Biochemist: The target is a sulfurtransferase from Gammaproteobacteria: MNAVSPGADPAVDADGHLLDPQDWSREAAMQLAEREGLALDDRHWEILMAARDFYARFQRSPATRPLLKYLAQTLGPDKATSIYVMQLFGGGTQARTIARLAGLPKPPNCL

The starting minibinder is: QNISKEDFDFMMSLLRDYVTYEKRRIAQGGKQHTSPAEEEEKADMLGLRETGVSFFRRHGVDPDYLIRLLRNQ

This is the structural model for those sequences.
Amino acid sequence: MNAVSPGADPAVDADGHLLDPQDWSREAAMQLAEREGLALDDRHWEILMAARDFYARFQRSPATRPLLKYLAQTLGPDKATSIYVMQLFGGGTQARTIARLAGLPKPPNCL
Amino acid sequence: QNISKEDFDFMMSLLRDYVTYEKRRIAQGGKQHTSPAEEEEKADMLGLRETGVSFFRRHGVDPDYLIRLLRNQ
């Protein structure tokens, strides 16, 4: 009996974003994070859920600067710096990584 | 379309940040060197503008008018 790989990787596009946002779950997020060498803790979850809340509220994935402003309002200024987010999600493409793990589409104006 | 004060203020703050950036770039006019950091900032600020513009347009508010008001401050 070959169980198809339990916890089979979520279906993603070429950039690593879920093909169907309705397939998102906390388990899917952990599997996607594992590919990037990230173990999600409460600090990660706060930011991922804030990004999902942003999307539900404004109908767009937050780009980096809108995200940081939103985190300042929702989690407080200490959790809303570029350095804090980089320490959790890695540098370079933080907004895209967060959208990927939060099951959201690519943010606007990604390089 | 009814926009809550909180949503309006948040999205206006995005457009204001864009206009502040725009004014800074104009003040730096003629700057010839474009670094990778400057290109990244430009992409960030365009994403910030698009976020605000799409929000207001979706709610029947003219984002070009709002940007003109902010430019004249």

Structural biologist: Every structure and outcome here is a computed prediction, with no experimental confirmation.

Biochemist: Following F10V and L14G, how does the binder compare with the starting sequence?

Structural biologist: It is predicted to bind far worse. In the binder's first helix, Phe10 nestles among the target's Phe54, Phe58, Lys69, Tyr70 and Gln73, while Leu14 rests on target Pro66. The variant has no reliable pose, but shrinking both probably removes nonpolar packing.

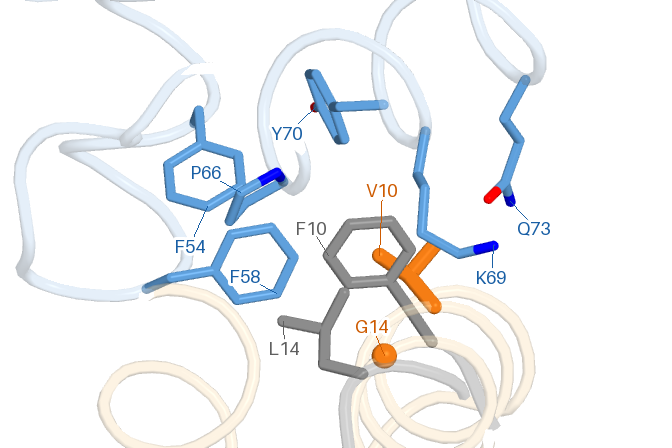
F10V and L14G near target Phe54, Phe58, Pro66 and Tyr70, with old side chains gray, new ones orange and target residues blue. Each close-up shows one of several predicted models, with close polar atoms joined by dashes; some don't hold up in repeat predictions, and the text doesn't count them.

Biochemist: Does the M11R variant bind more tightly than the parent sequence?

Structural biologist: No, far less tightly in the model. Binder Met11 lies against target Phe58, and a charge may be unwelcome beside that ring, although the arginine's placement is uncertain.

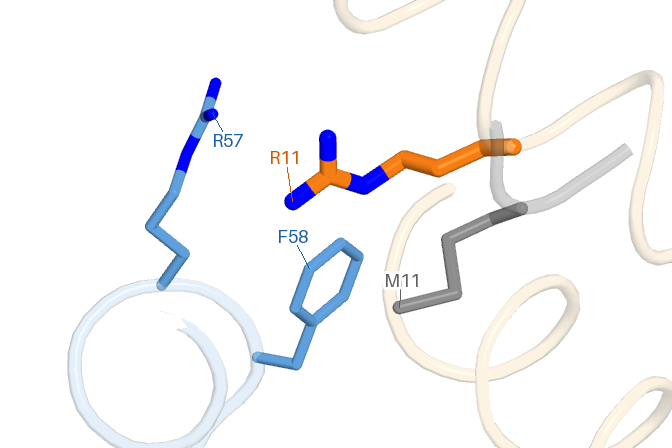
M11R with target Arg57 and Phe58.

Biochemist: Is the variant with F10M, L46P and S54R a stronger binder?

Structural biologist: No, it's predicted to be weaker. Met10 misses target Phe54, and Arg54 replaces a hydrogen bond to target Arg60 with packing between like charges. Position 46 has no stable contact either way, but proline may distort the binder's second helix, which loses contacts with target Arg65 and Pro66.

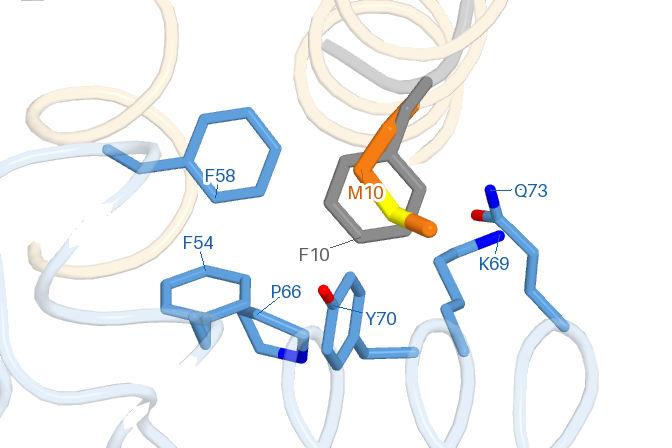
F10M with target Phe54, Phe58 and Tyr70.

Biochemist: Do L14E, A43E and E50Q leave binding unchanged?

Structural biologist: No, predicted binding drops sharply, leaving no dependable pose. Charges replace Leu14, on target Pro66, and Ala43, which grazes target Asn109. Glutamine also cannot keep Glu50's salt bridge to target Arg60. Any of these could contribute.

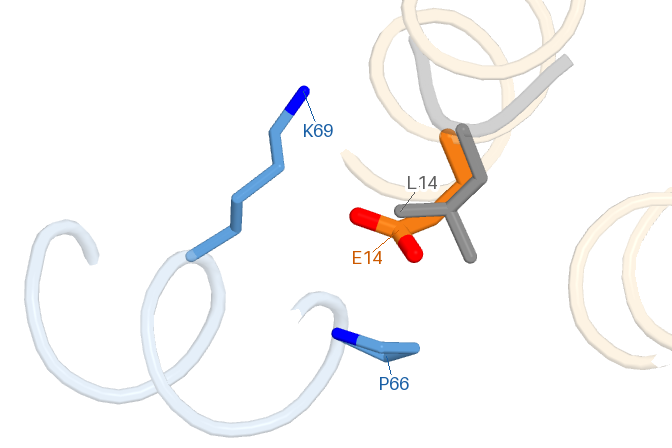
L14E with target Pro66 and Lys69.

Biochemist: Would L14S, M45V and L46V hurt the binder's grip?

Structural biologist: Yes, they are expected to weaken it greatly. The new contacts are uncertain, but shortening Leu14 and Met45 may cost packing on target Pro66 and Arg65, respectively. Valine also tends to suit helices poorly.

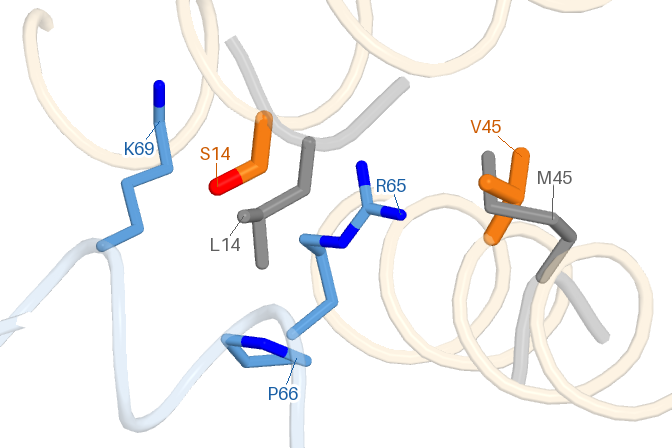
L14S and M45V with target Arg65, Pro66 and Lys69.

Biochemist: What's your verdict on F10R: a help, a hindrance or neither?

Structural biologist: A major hindrance to predicted binding. No convincing pose emerges, plausibly because a charge replaces the ring lying among the target's aromatics, right beside its positive Lys69.

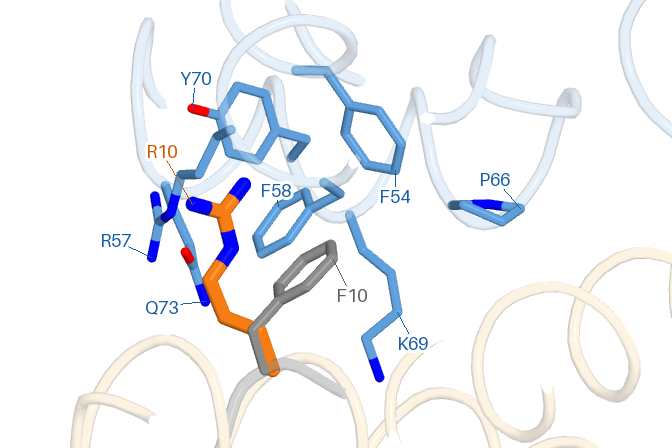
F10R laid onto the earlier pose, with target Phe54, Phe58, Lys69 and Tyr70.

Biochemist: After E50D, how does binding compare with the parent sequence?

Structural biologist: It is predicted to be better, so this becomes the parent sequence. Both acids form a salt bridge with target Arg60, and the contacts don't explain the gain.

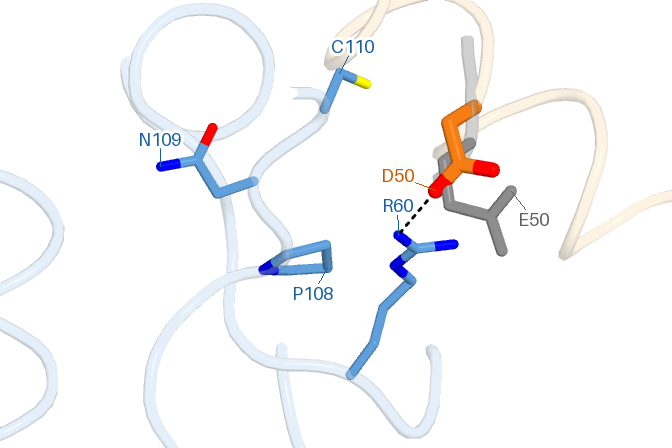
E50D with target Arg60, Pro108 and Asn109.

Biochemist: Do D44N and T51I make it bind more tightly?

Structural biologist: No, less tightly, by the prediction. Ile51 keeps threonine's contact with target Pro66 and adds Phe54 and Arg60. However, Asn44 gives up aspartate's packing and salt bridge with target Arg65, which may outweigh that.

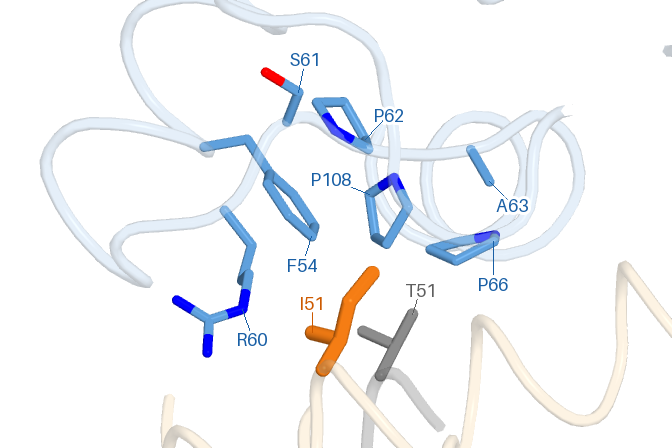
T51I with target Phe54, Arg60 and Pro66.

Biochemist: Is the variant with F10Y and D17W stronger?

Structural biologist: No, it's modelled as much weaker. Tyr10 gains a hydrogen bond to the target's Pro66 backbone but loses its Gln73. Trp17 leans on target Arg65 and Lys69, without Asp17's salt bridge to Lys69. This round can't separate their effects.

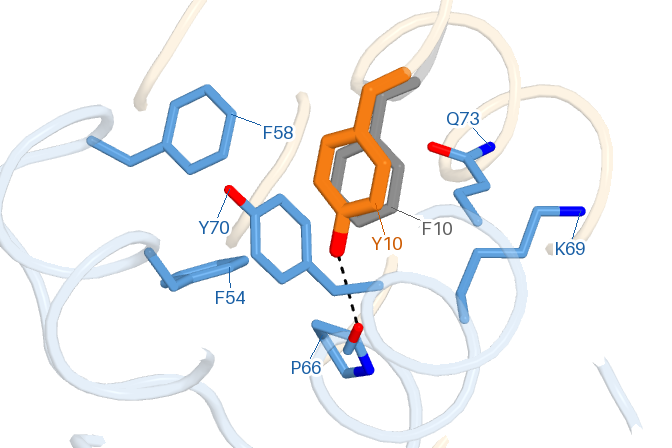
F10Y with target Phe58, Pro66 and Gln73.

Biochemist: Does E39M leave binding unchanged?

Structural biologist: No, computed binding falls steeply, and the binder sits differently. Neither residue at this second-helix position holds a lasting target contact, so direct contacts offer no explanation.

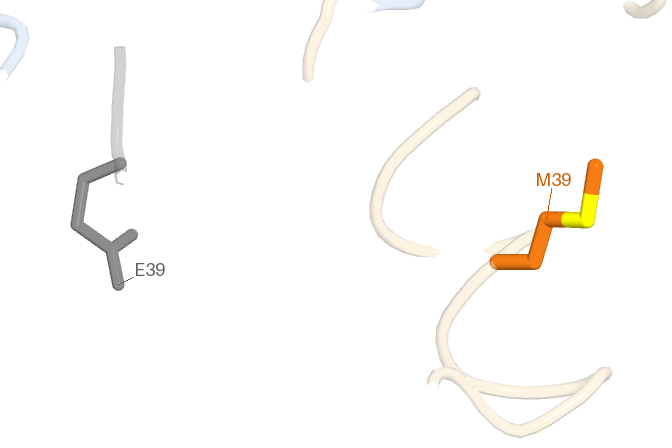
E39M, with the old binder laid onto the new pose and no target residue close enough to draw.

Biochemist: Would A43L, T51W and R58S hurt the grip?

Structural biologist: Yes, the predicted grip weakens. Trp51 reaches beyond target Pro66 to Phe54, Arg60 and Pro108. But Leu43 loses alanine's contact with target Leu111, and Ser58 trades arginine's hold on the target's Phe58 backbone and Gln59 for a hydrogen bond to Arg60. Those losses may dominate.

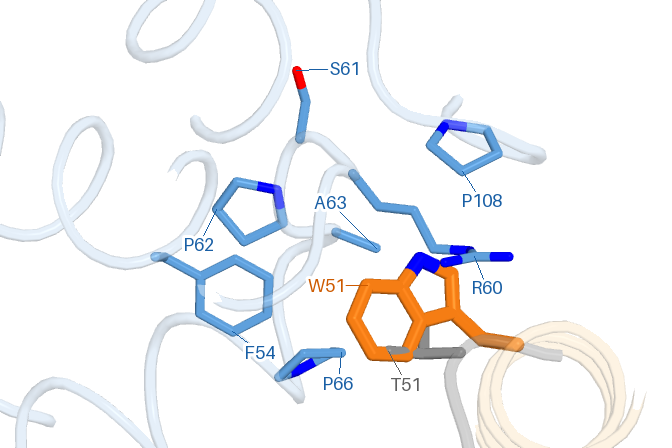
T51W with target Phe54, Arg60, Pro66 and Pro108.

Biochemist: Is M11W a help, a hindrance or neither?

Structural biologist: A large hindrance in the model. Trp11 touches target Phe54 as well as Phe58, but binder Arg58 loses its backbone hydrogen bond and Asp44 its packing on target Arg65. The bulky ring may nudge the second helix out of place.

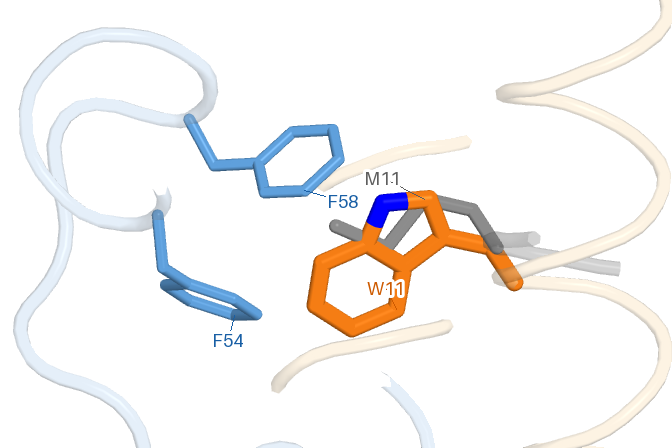
M11W with target Phe54 and Phe58.

Biochemist: Following E6W, M45R and T51H, how does the binder compare?

Structural biologist: It is predicted to bind better, and all three mutations carry forward. Where Glu6 only brushes target Arg57, Trp6 covers Arg57, Tyr70 and Gln73. His51 extends from target Pro66 to Phe54, Arg60, Pro62 and Pro108, and hydrogen-bonds to the Ala63 backbone. Arg45, like methionine, lies along target Arg65, despite their matching charges. The rings plausibly help, though no mutation is tested alone.

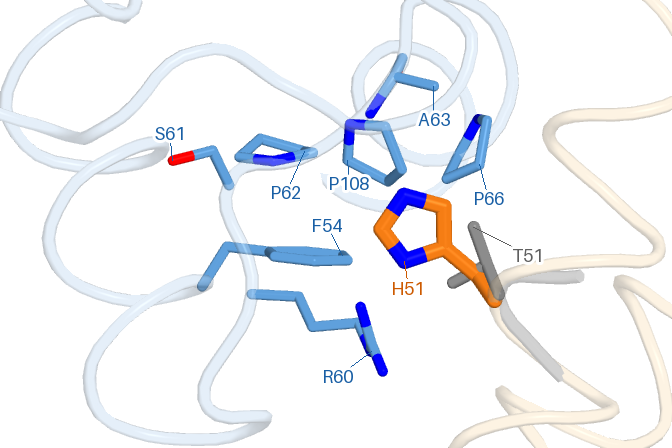
T51H with target Phe54, Arg60, Pro62, Ala63 and Pro66.

Biochemist: Does the variant with D7S and L14I bind more tightly?

Structural biologist: No, it is computed to bind far less tightly. Ser7 still meets target Phe58 but lacks Asp7's salt bridge to Arg57. Ile14 retains leucine's contacts with target Pro66 and Lys69, while binder Asp17 stops packing against that lysine. Lost charge pairing or altered shape could be responsible.

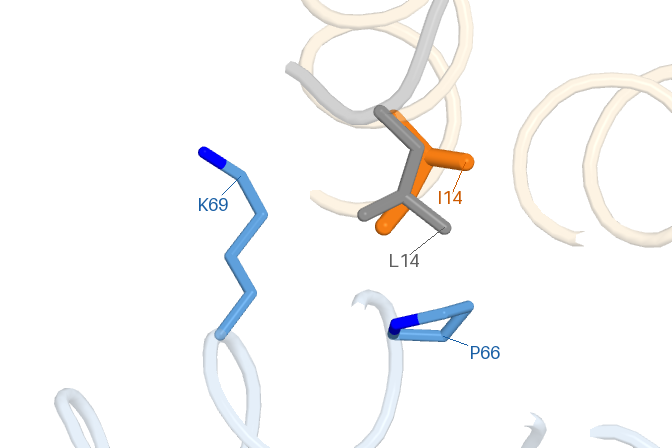
L14I with target Pro66 and Lys69.

Biochemist: Do L48T and D50E make a stronger binder?

Structural biologist: Yes, stronger in the prediction, and both join the parent sequence. Thr48 keeps target Pro66 but releases Arg65. Asp50, by now hydrogen-bonded to target Asn109, becomes a glutamate resting on Pro108. Binder Ala43 gains contacts with target Asn109 and Leu111, and Asp44 with the target's Thr64 backbone, although Leu14 and Asp17 lose packing on target Lys69. Since this reverses E50D, the preferred acid may depend on its neighbors, or L48T may supply the gain.

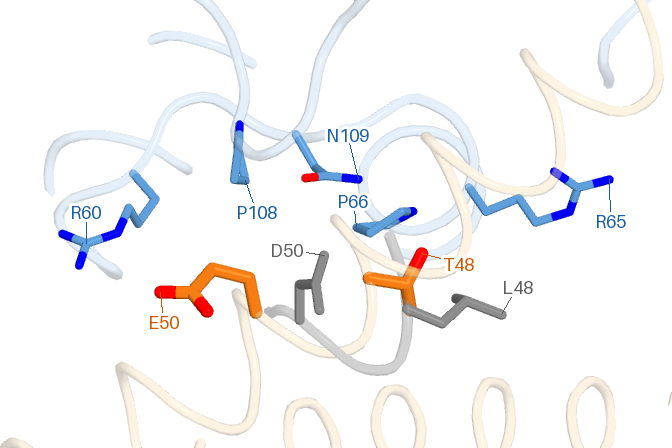
L48T and D50E with target Arg65, Pro66, Pro108 and Asn109.

Biochemist: Does D17I leave binding unchanged?

Structural biologist: No, expected binding plunges, and the binder can't be placed with confidence. Isoleucine cannot replace Asp17's salt bridge to target Lys69, suggesting that this pairing matters.

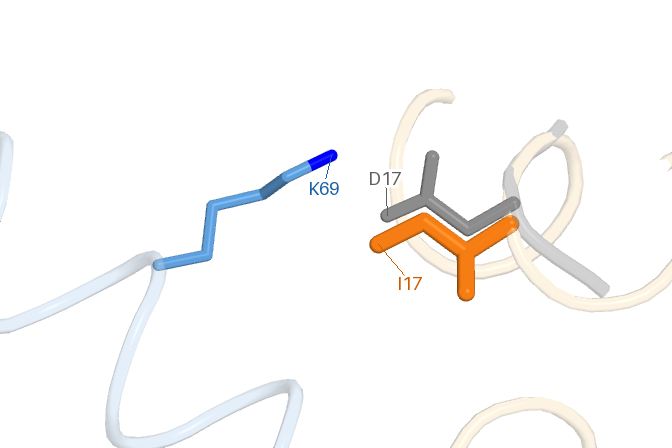
D17I laid onto the earlier pose, with target Lys69.

Biochemist: Would F10L, S13E and E39K hurt the grip?

Structural biologist: Yes, modelled binding weakens. Leu10 keeps target Phe58 and Tyr70 but loses Phe54 and Lys69, and Lys39 drops a faint contact with target Leu111. Glu13 turns serine's hydrogen bond to target Lys69 into a salt bridge, and binder Asp17 gains one with target Arg65, apparently without compensating.

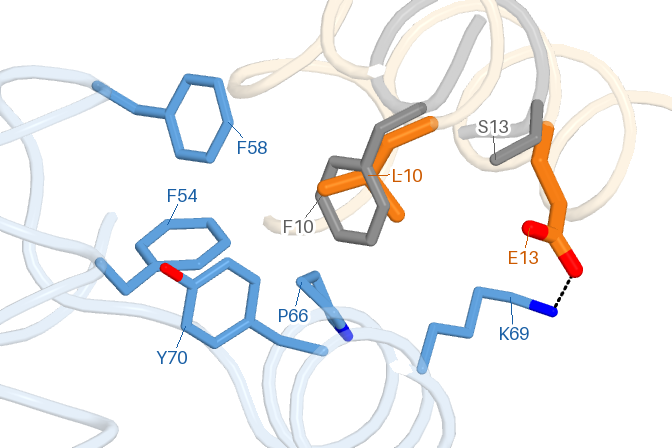
F10L and S13E with target Phe54, Phe58, Lys69 and Tyr70.

Biochemist: Which design is best overall?

Structural biologist: The one carrying E6W, M45R, L48T and T51H, with position 50 back to glutamate. It has a confidently modelled interface and is predicted to bind far better than the start: QNISKWDFDFMMSLLRDYVTYEKRRIAQGGKQHTSPAEEEEKADRLGTREHGVSFFRRHGVDPDYLIRLLRNQ

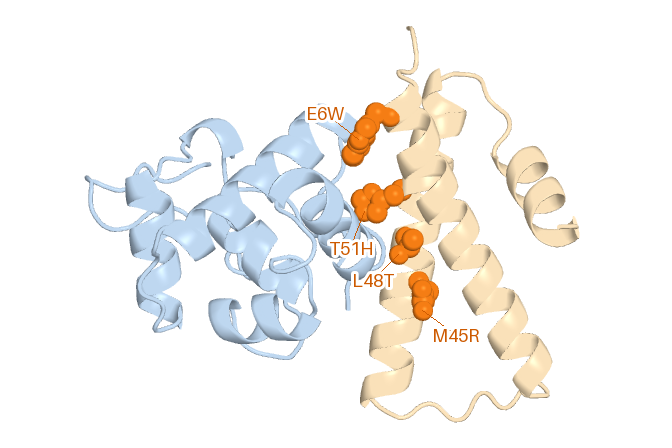
The final complex, with the target pale blue, the binder pale orange and side chains that differ from the start as orange spheres.

Biochemist: What does this target want from a binder?

Structural biologist: On the first helix, the predictions favor Phe10 and Met11 against the target's aromatic patch, Leu14 on its Pro66, and aspartates at 7 and 17 facing its Arg57 and Lys69. Trp6 extends that packing. On the second, they favor Asp44 paired with target Arg65, Thr48 on target Pro66, and Arg58 reaching the target's Phe58 backbone. At 51, histidine offers both a ring for packing and hydrogen bonds to the target's backbone. Many of these preferences come from combined mutations, so they remain inferences.

The predictions argue most directly against arginine at 10 or 11, tryptophan's bulk at 11, and a nonpolar replacement for Asp17. They also disfavor methionine at 39, despite its lack of stable contacts. In general, they favor adding packing while preserving the aromatic core and the salt bridges to the target's Arg57, Arg65 and Lys69.